# Reading a minibinder interface, swap by swap

The target is a halobacterial output domain-containing protein from Haladaptatus, possibly just one domain of it.

Target sequence: MERMSERGTTATIPVKNGRVSEAVIRAVADAAEVDPADMTPLYDIIDPDALDRLFRPTSSVTREVESSINFTMAGCEVVVSDNRTVSATLLSQVEA

Starting binder, 91 residues: SNLSVDELVEKMKELVNEGPTMNLDKAMEYIKEFKKLSDSEQEEVVKKMEKKLKELEKEEEEGDEEIEIRKKQYLFFILLLRKYIERKRNQ

This is the structural model for those sequences.
């Protein structure tokens, strides 16, 4: 299945010293062009503290294989990667 | 319909083993089933997942990136389950 021809709005935030949970909120709000206050709270989807703990900044090198998680929020596909990059892509459906 | 403790643990293990990316939407579906369990059954699920993490730690070989990824994903899942139990207890 190919959805690649749609170019939904994508927001990508590399997180240096902040919280990935805050970056998720910003990325989704940017990609969906909505006010964060009008979004379903991240807490209803995943515990923000758990997310932040899993992706804490470390001095250790990420191994050759990076892990990530993905989920859907406010109509966006969100990917949080071990390199602390958060991306949100507004999903769209191609209609006839 | 309700999943038994063992069935739920097996599904969580299958999700962890699917690869380096974990689909959290699917994980949350299993957490919904976890929430239906009694307090003692919830603790049993967490203990079984913790046991699997300990087994991976014992078989750890230096530089095995797949084992490290699985350990991280088990730890993340366990953290989600423990946080739910703690929040419920504190309400």
């Amino acid at each position: 299945m190919e959805r690649m021809s749609e170019r939904g709005t994508t927001a990508t935030i590399p997180v240096k010293n902040g919280r990935v949970s805050e970056a998720v909120i910003r990325a989704v709000a940017d990609a969906a062009e909505v006010d964060p206050a009008d979004m379903t709270p991240l807490y209803d989807i995943i515990d923000p503290d758990a997310l932040d703990r899993l992706f804490r900044p470390t001095s250790s090198v990420t191994r050759e294989v990076e892990s990530s998680i993905n989920f859907t929020m406010a109509g966006c596909e969100v990917v949080v990667s071990d390199n602390r990059t958060v991306s949100a892509t507004l999903l769209s459906q191609v209609e006839a | 319909s309700n999943l038994s403790v063992d069935e739920l643990v097996e599904k969580m293990k299958e999700l962890v083993n699917e690869g380096p990316t974990m689909n959290l939407d699917k994980a949350m579906e299993y957490i919904k089933e976890f929430k239906k369990l009694s307090d003692s059954e919830q603790e049993e699920v967490v203990k079984k997942m913790e046991k699997k993490l300990k087994e991976l730690e014992k078989e750890e070989e230096e530089g095995d990136e797949e084992i490290e990824i699985r350990k991280k994903q088990y730890l993340f899942f366990i953290l989600l389950l423990r946080k739910y139990i703690e929040r419920k207890r504190n309400q």

The target's site comprises a strand (Ser68 to Thr72), a helical patch including Ala50, Arg53 and Leu54, and neighboring loops. The binder pairs a short strand with the target's and lays its fourth helix across the patch.

All structures here are modeled, so every effect on binding is a prediction rather than a measurement. Each mutant is built on and compared with the incumbent, the best design so far. Residues belong to the binder unless marked as the target's.

## 1. p.Glu65Gln

Does neutralizing this helix 4 glutamate matter?

Result: Predicted binding is about the same, and the incumbent stays. Gln65 loses the hydrogen bonds to the backbone of target Glu64 and Val65, while Thr21 and Lys72 gain packing that may compensate.

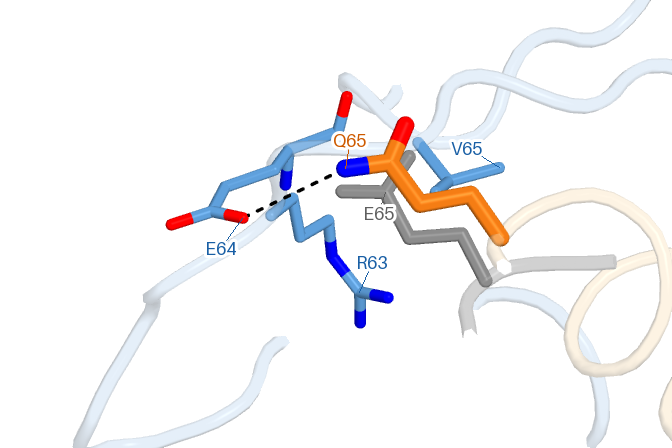
p.Glu65Gln, old side chain gray and new orange, with target Arg63, Glu64 and Val65 in blue. Only one of the repeated predictions is pictured each time, with dashes for its possible hydrogen bonds; the text goes by what most predictions agree on, which may be fewer bonds.

## 2. p.Met22Ser/p.Asn23Lys

What do serine and lysine do in the binder's strand?

Result: The pair is predicted to impair binding and is dropped. Met22 rested against target Ile69, while Asn23 only grazed target Asn70. The mutant cannot be placed reliably, so neither swap can be singled out.

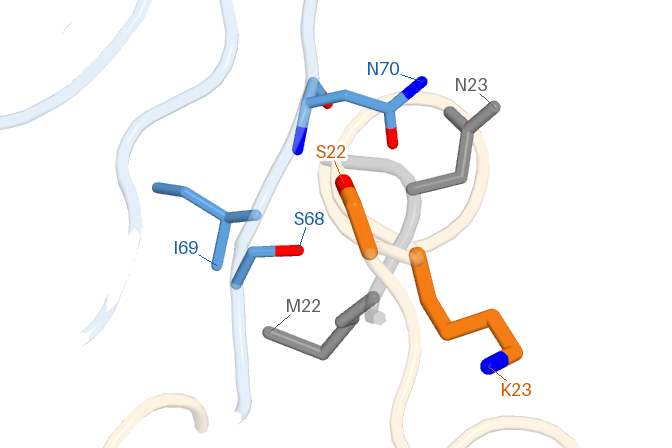
p.Met22Ser/p.Asn23Lys laid onto the incumbent's pose, beside target Ser68, Ile69 and Asn70.

## 3. p.Asp25Asn/p.Lys72Arg

How do two conservative swaps, in helices 2 and 4, fare?

Result: The calculation favors this mutant, which becomes the incumbent. Asn25 keeps the hydrogen bonds to target Thr72. Arg72 retains the salt bridge to target Asp82 and adds a hydrogen bond to target Leu54's backbone. Arginine's extra donors may help, though the swaps are not tested separately.

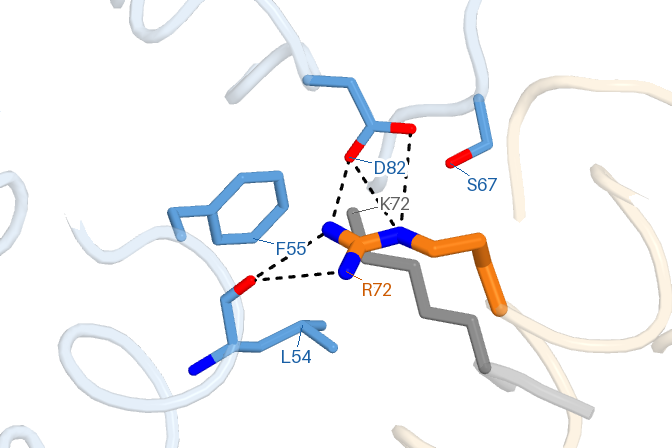
p.Lys72Arg with target Leu54, Phe55, Ser67 and Asp82.

## 4. p.Asn23Asp

What if the strand's asparagine becomes an acid?

Result: By the model, this mutant is less likely to bind, and it is set aside. Asn23 hardly reached target Asn70, and the mutant has no dependable pose, so contacts leave the outcome unexplained.

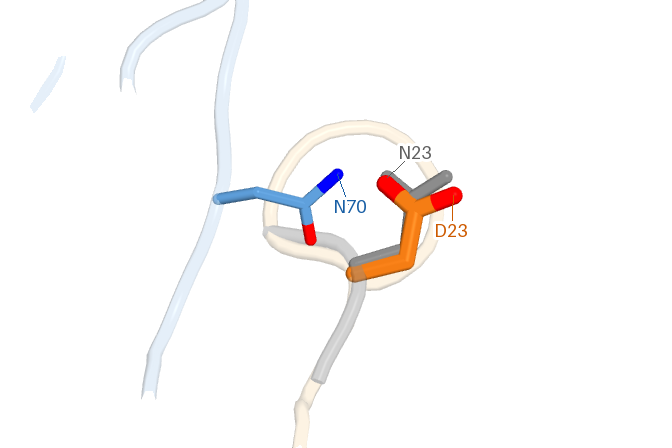
p.Asn23Asp beside target Asn70.

## 5. p.Leu24Gly/p.Leu79Val

What follows from shrinking leucines in helices 2 and 4?

Result: The pair is predicted to improve binding and is carried forward. Gly24 gives up packing against target Ile46 and Phe71 but keeps its backbone hydrogen bond to target Asn70. Met28 now meets target Ile46, Leu80 shifts from there to target Ala50, and Val79 lies against target Ala50 and Arg53. Together, the smaller residues may let the helices settle differently.

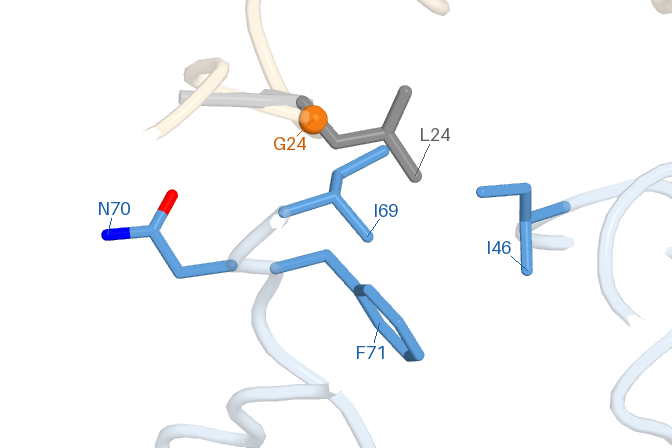
p.Leu24Gly with target Ile46, Ile69, Asn70 and Phe71.

## 6. p.Gln73Met

Does a nonpolar side chain suit this helix 4 position?

Result: The calculation has no clear preference, so Gln73 stays. Like glutamine, methionine only brushes the target near Ser67 and Ser68. A salt bridge appears between Lys83 and target Asp47, without evident benefit.

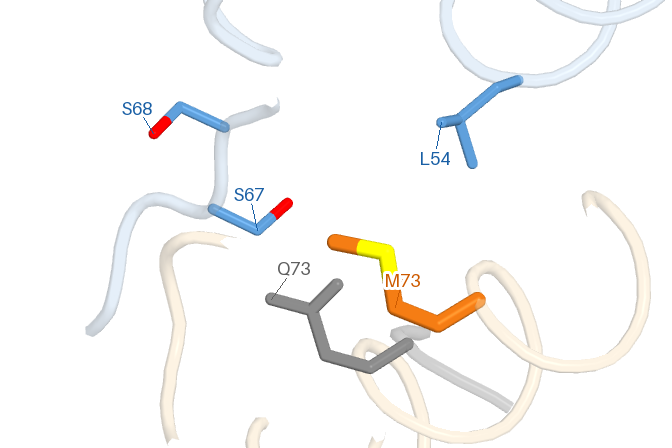
p.Gln73Met near target Leu54, Ser67 and Ser68.

## 7. p.Met22Gln

Can glutamine stand in for the strand's methionine?

Result: This mutant is expected to be a much weaker binder and is discarded. Backbone hydrogen bonds to target Ser68 and Asn70 survive, but packing against target Ile69 disappears, as does Arg72's against target Leu54. Strand pairing apparently needs support from a nonpolar side chain.

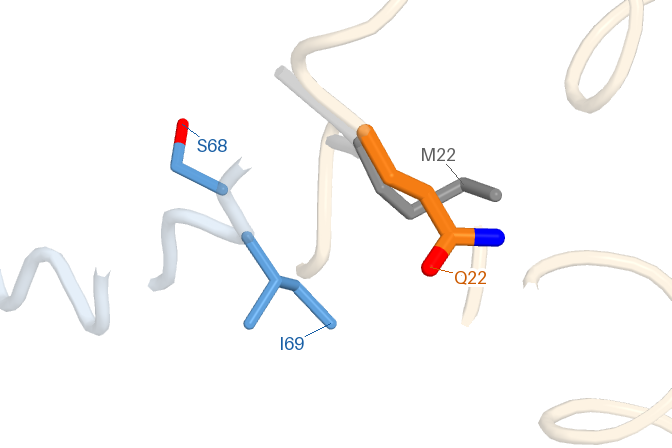
p.Met22Gln with target Ser68 and Ile69.

## 8. p.Gln73Arg

What about a positive charge at position 73?

Result: Arginine outperforms the incumbent in silico and is kept. It hydrogen-bonds to target Ser67, which glutamine scarcely reached, although Arg72 and Phe76 lose some packing. Lys83 bridges to target Asp47, but it also did with Met73, making the new hydrogen bond the likelier explanation.

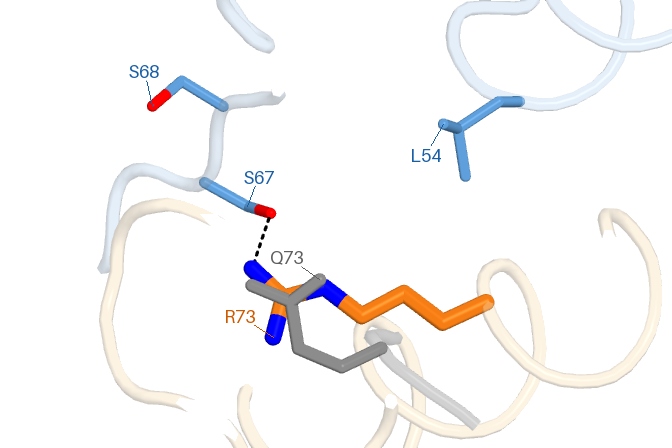
p.Gln73Arg near target Leu54, Ser67 and Ser68.

## 9. p.Leu75Glu

How does trading a helix 4 leucine for an acid turn out?

Result: We have an expected stronger binder and a new incumbent. Leu75 merely skimmed target Arg53, whereas Glu75 forms a salt bridge with target Arg56. Arg72 gains a hydrogen bond to that arginine's backbone and again rests on target Leu54. The acid may ease repulsion between the two now adjacent arginines.

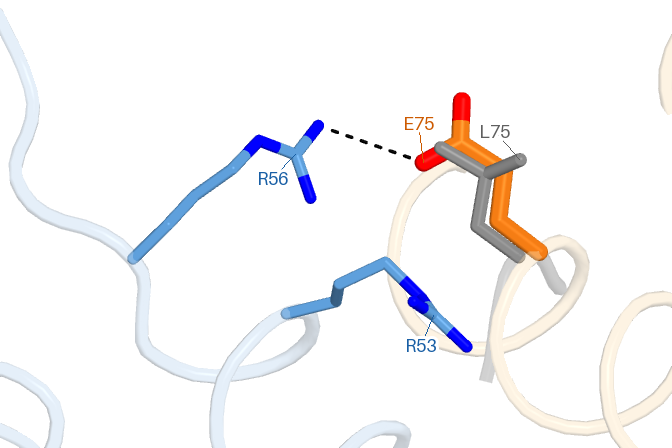
p.Leu75Glu with target Arg53 and Arg56.

## 10. p.Glu66Ile

And the opposite trade, acid for hydrocarbon, earlier in that helix?

Result: Predicted binding hardly moves, so Glu66 remains. Glutamate lay against target Val65, and isoleucine makes only glancing contact, so its hydrophobic surface seems to go unused.

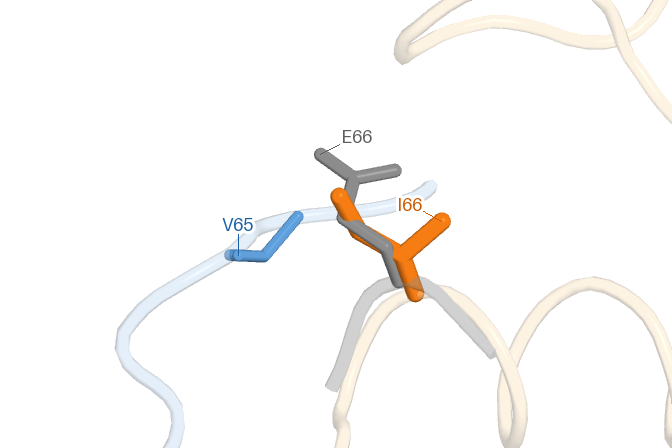
p.Glu66Ile beside target Val65.

## 11. p.Phe76Asp

What happens when an acid replaces this helix 4 ring?

Result: The calculation strongly disfavors the swap, and Phe76 stays. The ring covered target Ile46, Ala50 and Leu54. Aspartate instead pairs with target Arg53, while Arg72 loses its hold on target Leu54 and Glu75 its salt bridge. A new charge pair seems a poor substitute for nonpolar packing here.

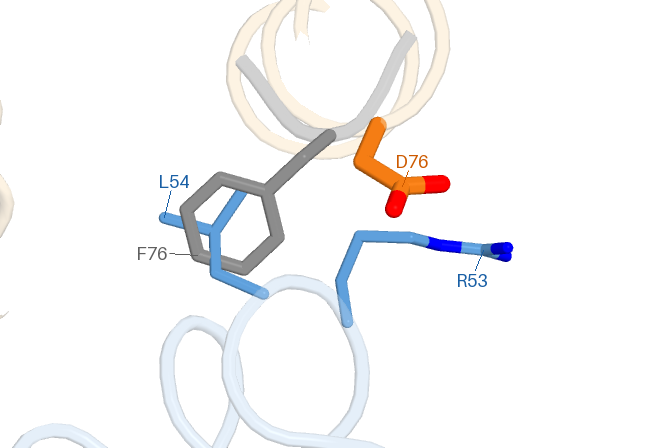
p.Phe76Asp with target Arg53 and Leu54, the old binder laid onto the new pose.

## 12. p.Arg73Phe/p.Lys83Glu

Suppose two positive residues in helix 4 become a ring and an acid?

Result: The pair is predicted to impair binding greatly and is rejected. Phe73 trades the hydrogen bond to target Ser67 for contact with target Leu54. Glu83 bridges to target Arg53 but sits near target Asp47, lysine's former partner. Repulsion, the lost bond or both could be responsible.

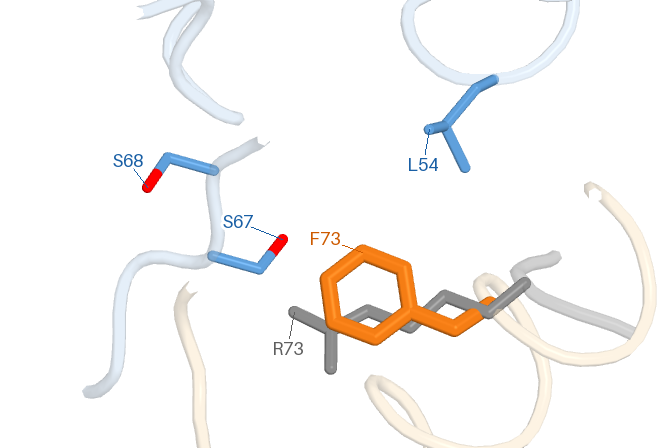
p.Arg73Phe near target Leu54, Ser67 and Ser68.

## 13. p.Arg72Ala/p.Phe76Met

How do alanine and methionine serve, one helical turn apart?

Result: This mutant underperforms by a wide margin in silico, leaving the incumbent in place. Ala72 loses the hydrogen bonds to the backbone of target Leu54 and Arg56. Of the ring's partners, Met76 keeps only target Leu54, and Glu75's salt bridge also goes. Either swap might account for the drop.

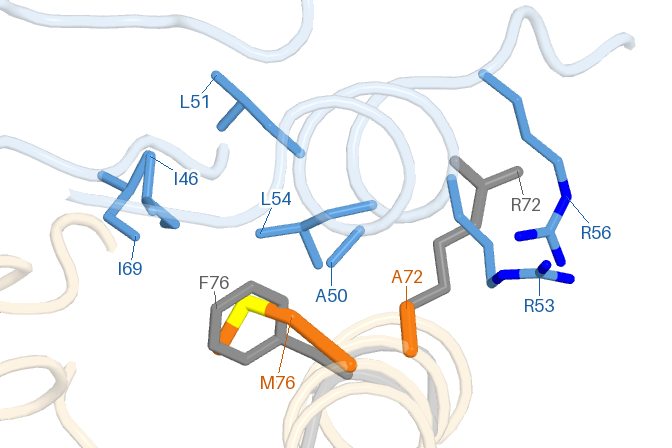
p.Arg72Ala/p.Phe76Met with target residues including Ile46, Ala50, Leu54 and Arg56.

## 14. p.Glu18Ser/p.Asn23Asp

What does Asp23 do now, alongside a loop swap?

Result: Modeled binding is essentially unchanged, and neither swap is kept. Position 18 has no lasting target contact either way, and position 23 still only grazes target Asn70. The earlier penalty for Asp23 may depend on the surrounding sequence.

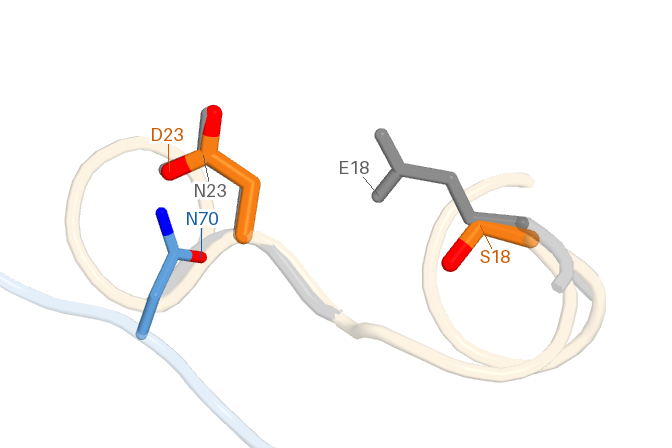
The p.Glu18Ser/p.Asn23Asp mutant with target Asn70.

## 15. p.Leu56Ala/p.Leu80Ala

What comes of trimming leucines in helices 3 and 4?

Result: The mutant roughly ties in silico, so the incumbent holds. Position 56 makes no steady contact. Ala80 largely withdraws from target Asp47 and Ala50, perhaps offset by Phe76 reaching target Leu51 and Glu75 pairing with target Arg53.

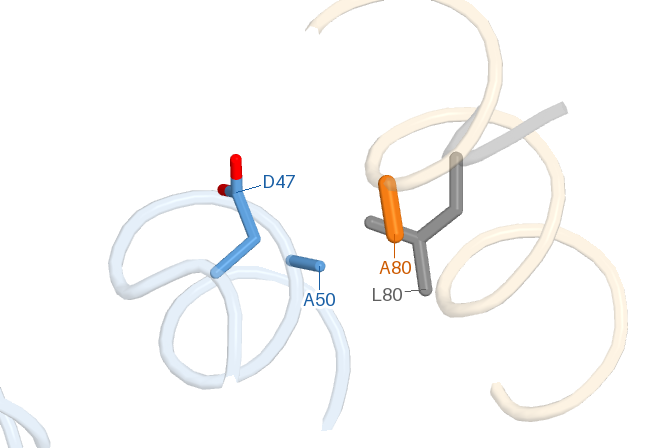
p.Leu80Ala with target Asp47 and Ala50.

## 16. p.Asn23Asp/p.Ser40Lys

And Asp23 combined with a lysine in helix 3?

Result: By the model, binding is about equally likely, and the pair is not adopted. Position 40 still has no stable target partner, and position 23 remains marginal to target Asn70.

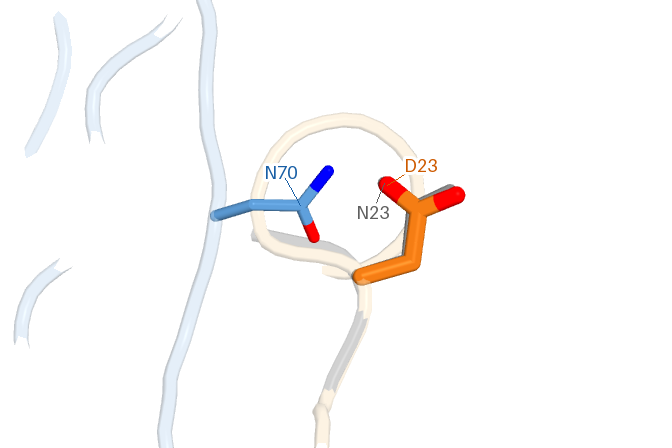
p.Asn23Asp next to target Asn70.

## 17. p.Asn25Tyr/p.Glu65Tyr

What do tyrosines bring to helices 2 and 4?

Result: A far weaker binder is expected, and both are dropped. Tyr25 adds packing along the target strand but loses the hydrogen bond to target Thr72's backbone. Tyr65 exchanges bonds to the backbone of target Glu64 and Val65 for one to target Asp82. Gln65 lost those bonds without penalty, suggesting that bulk or the change at 25 matters more.

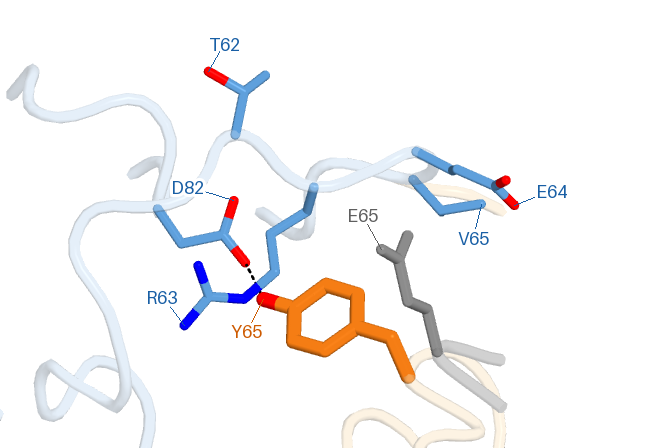
p.Glu65Tyr with target Arg63, Glu64, Val65 and Asp82.

## What this target wants

The best design is mutant 9, carrying p.Leu24Gly/p.Asp25Asn/p.Lys72Arg/p.Gln73Arg/p.Leu75Glu/p.Leu79Val. It is predicted to bind far better than the start, with a confidently modeled interface.

Final sequence: SNLSVDELVEKMKELVNEGPTMNGNKAMEYIKEFKKLSDSEQEEVVKKMEKKLKELEKEEEEGDEEIEIRKRRYEFFIVLLRKYIERKRNQ

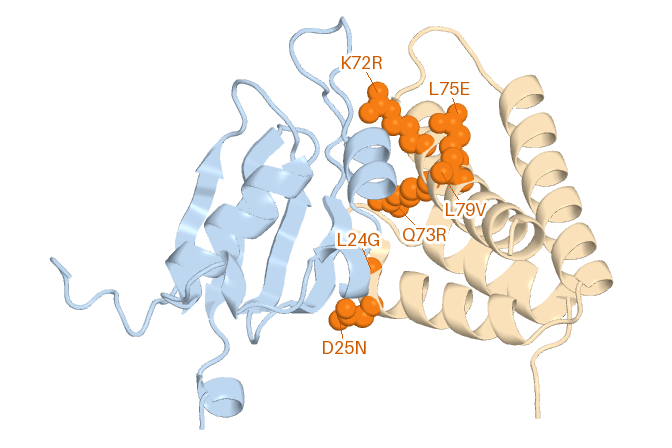
The final complex, target pale blue and binder pale orange, with side chains changed from the start as orange spheres.

The predictions favor backbone pairing with target Ser68 and Asn70, supported by nonpolar Met22 on target Ile69 and a compact polar residue at 25 bonding to target Thr72. Small residues at 24 and 79 are favored as a pair.

On helix 4, they favor a large hydrophobic side chain, Phe76, over target Ile46, Ala50 and Leu54. Around it sit long charged residues: Arg72 bonding to the target backbone, Arg73 to target Ser67, Glu75 to target Arg56 and Lys83 to target Asp47.

The calculations argue against polar replacements at 22 or 76. They also disfavor three combinations: shrinking 72 and 76, a ring at 73 with an acid at 83, and tyrosines at 25 and 65.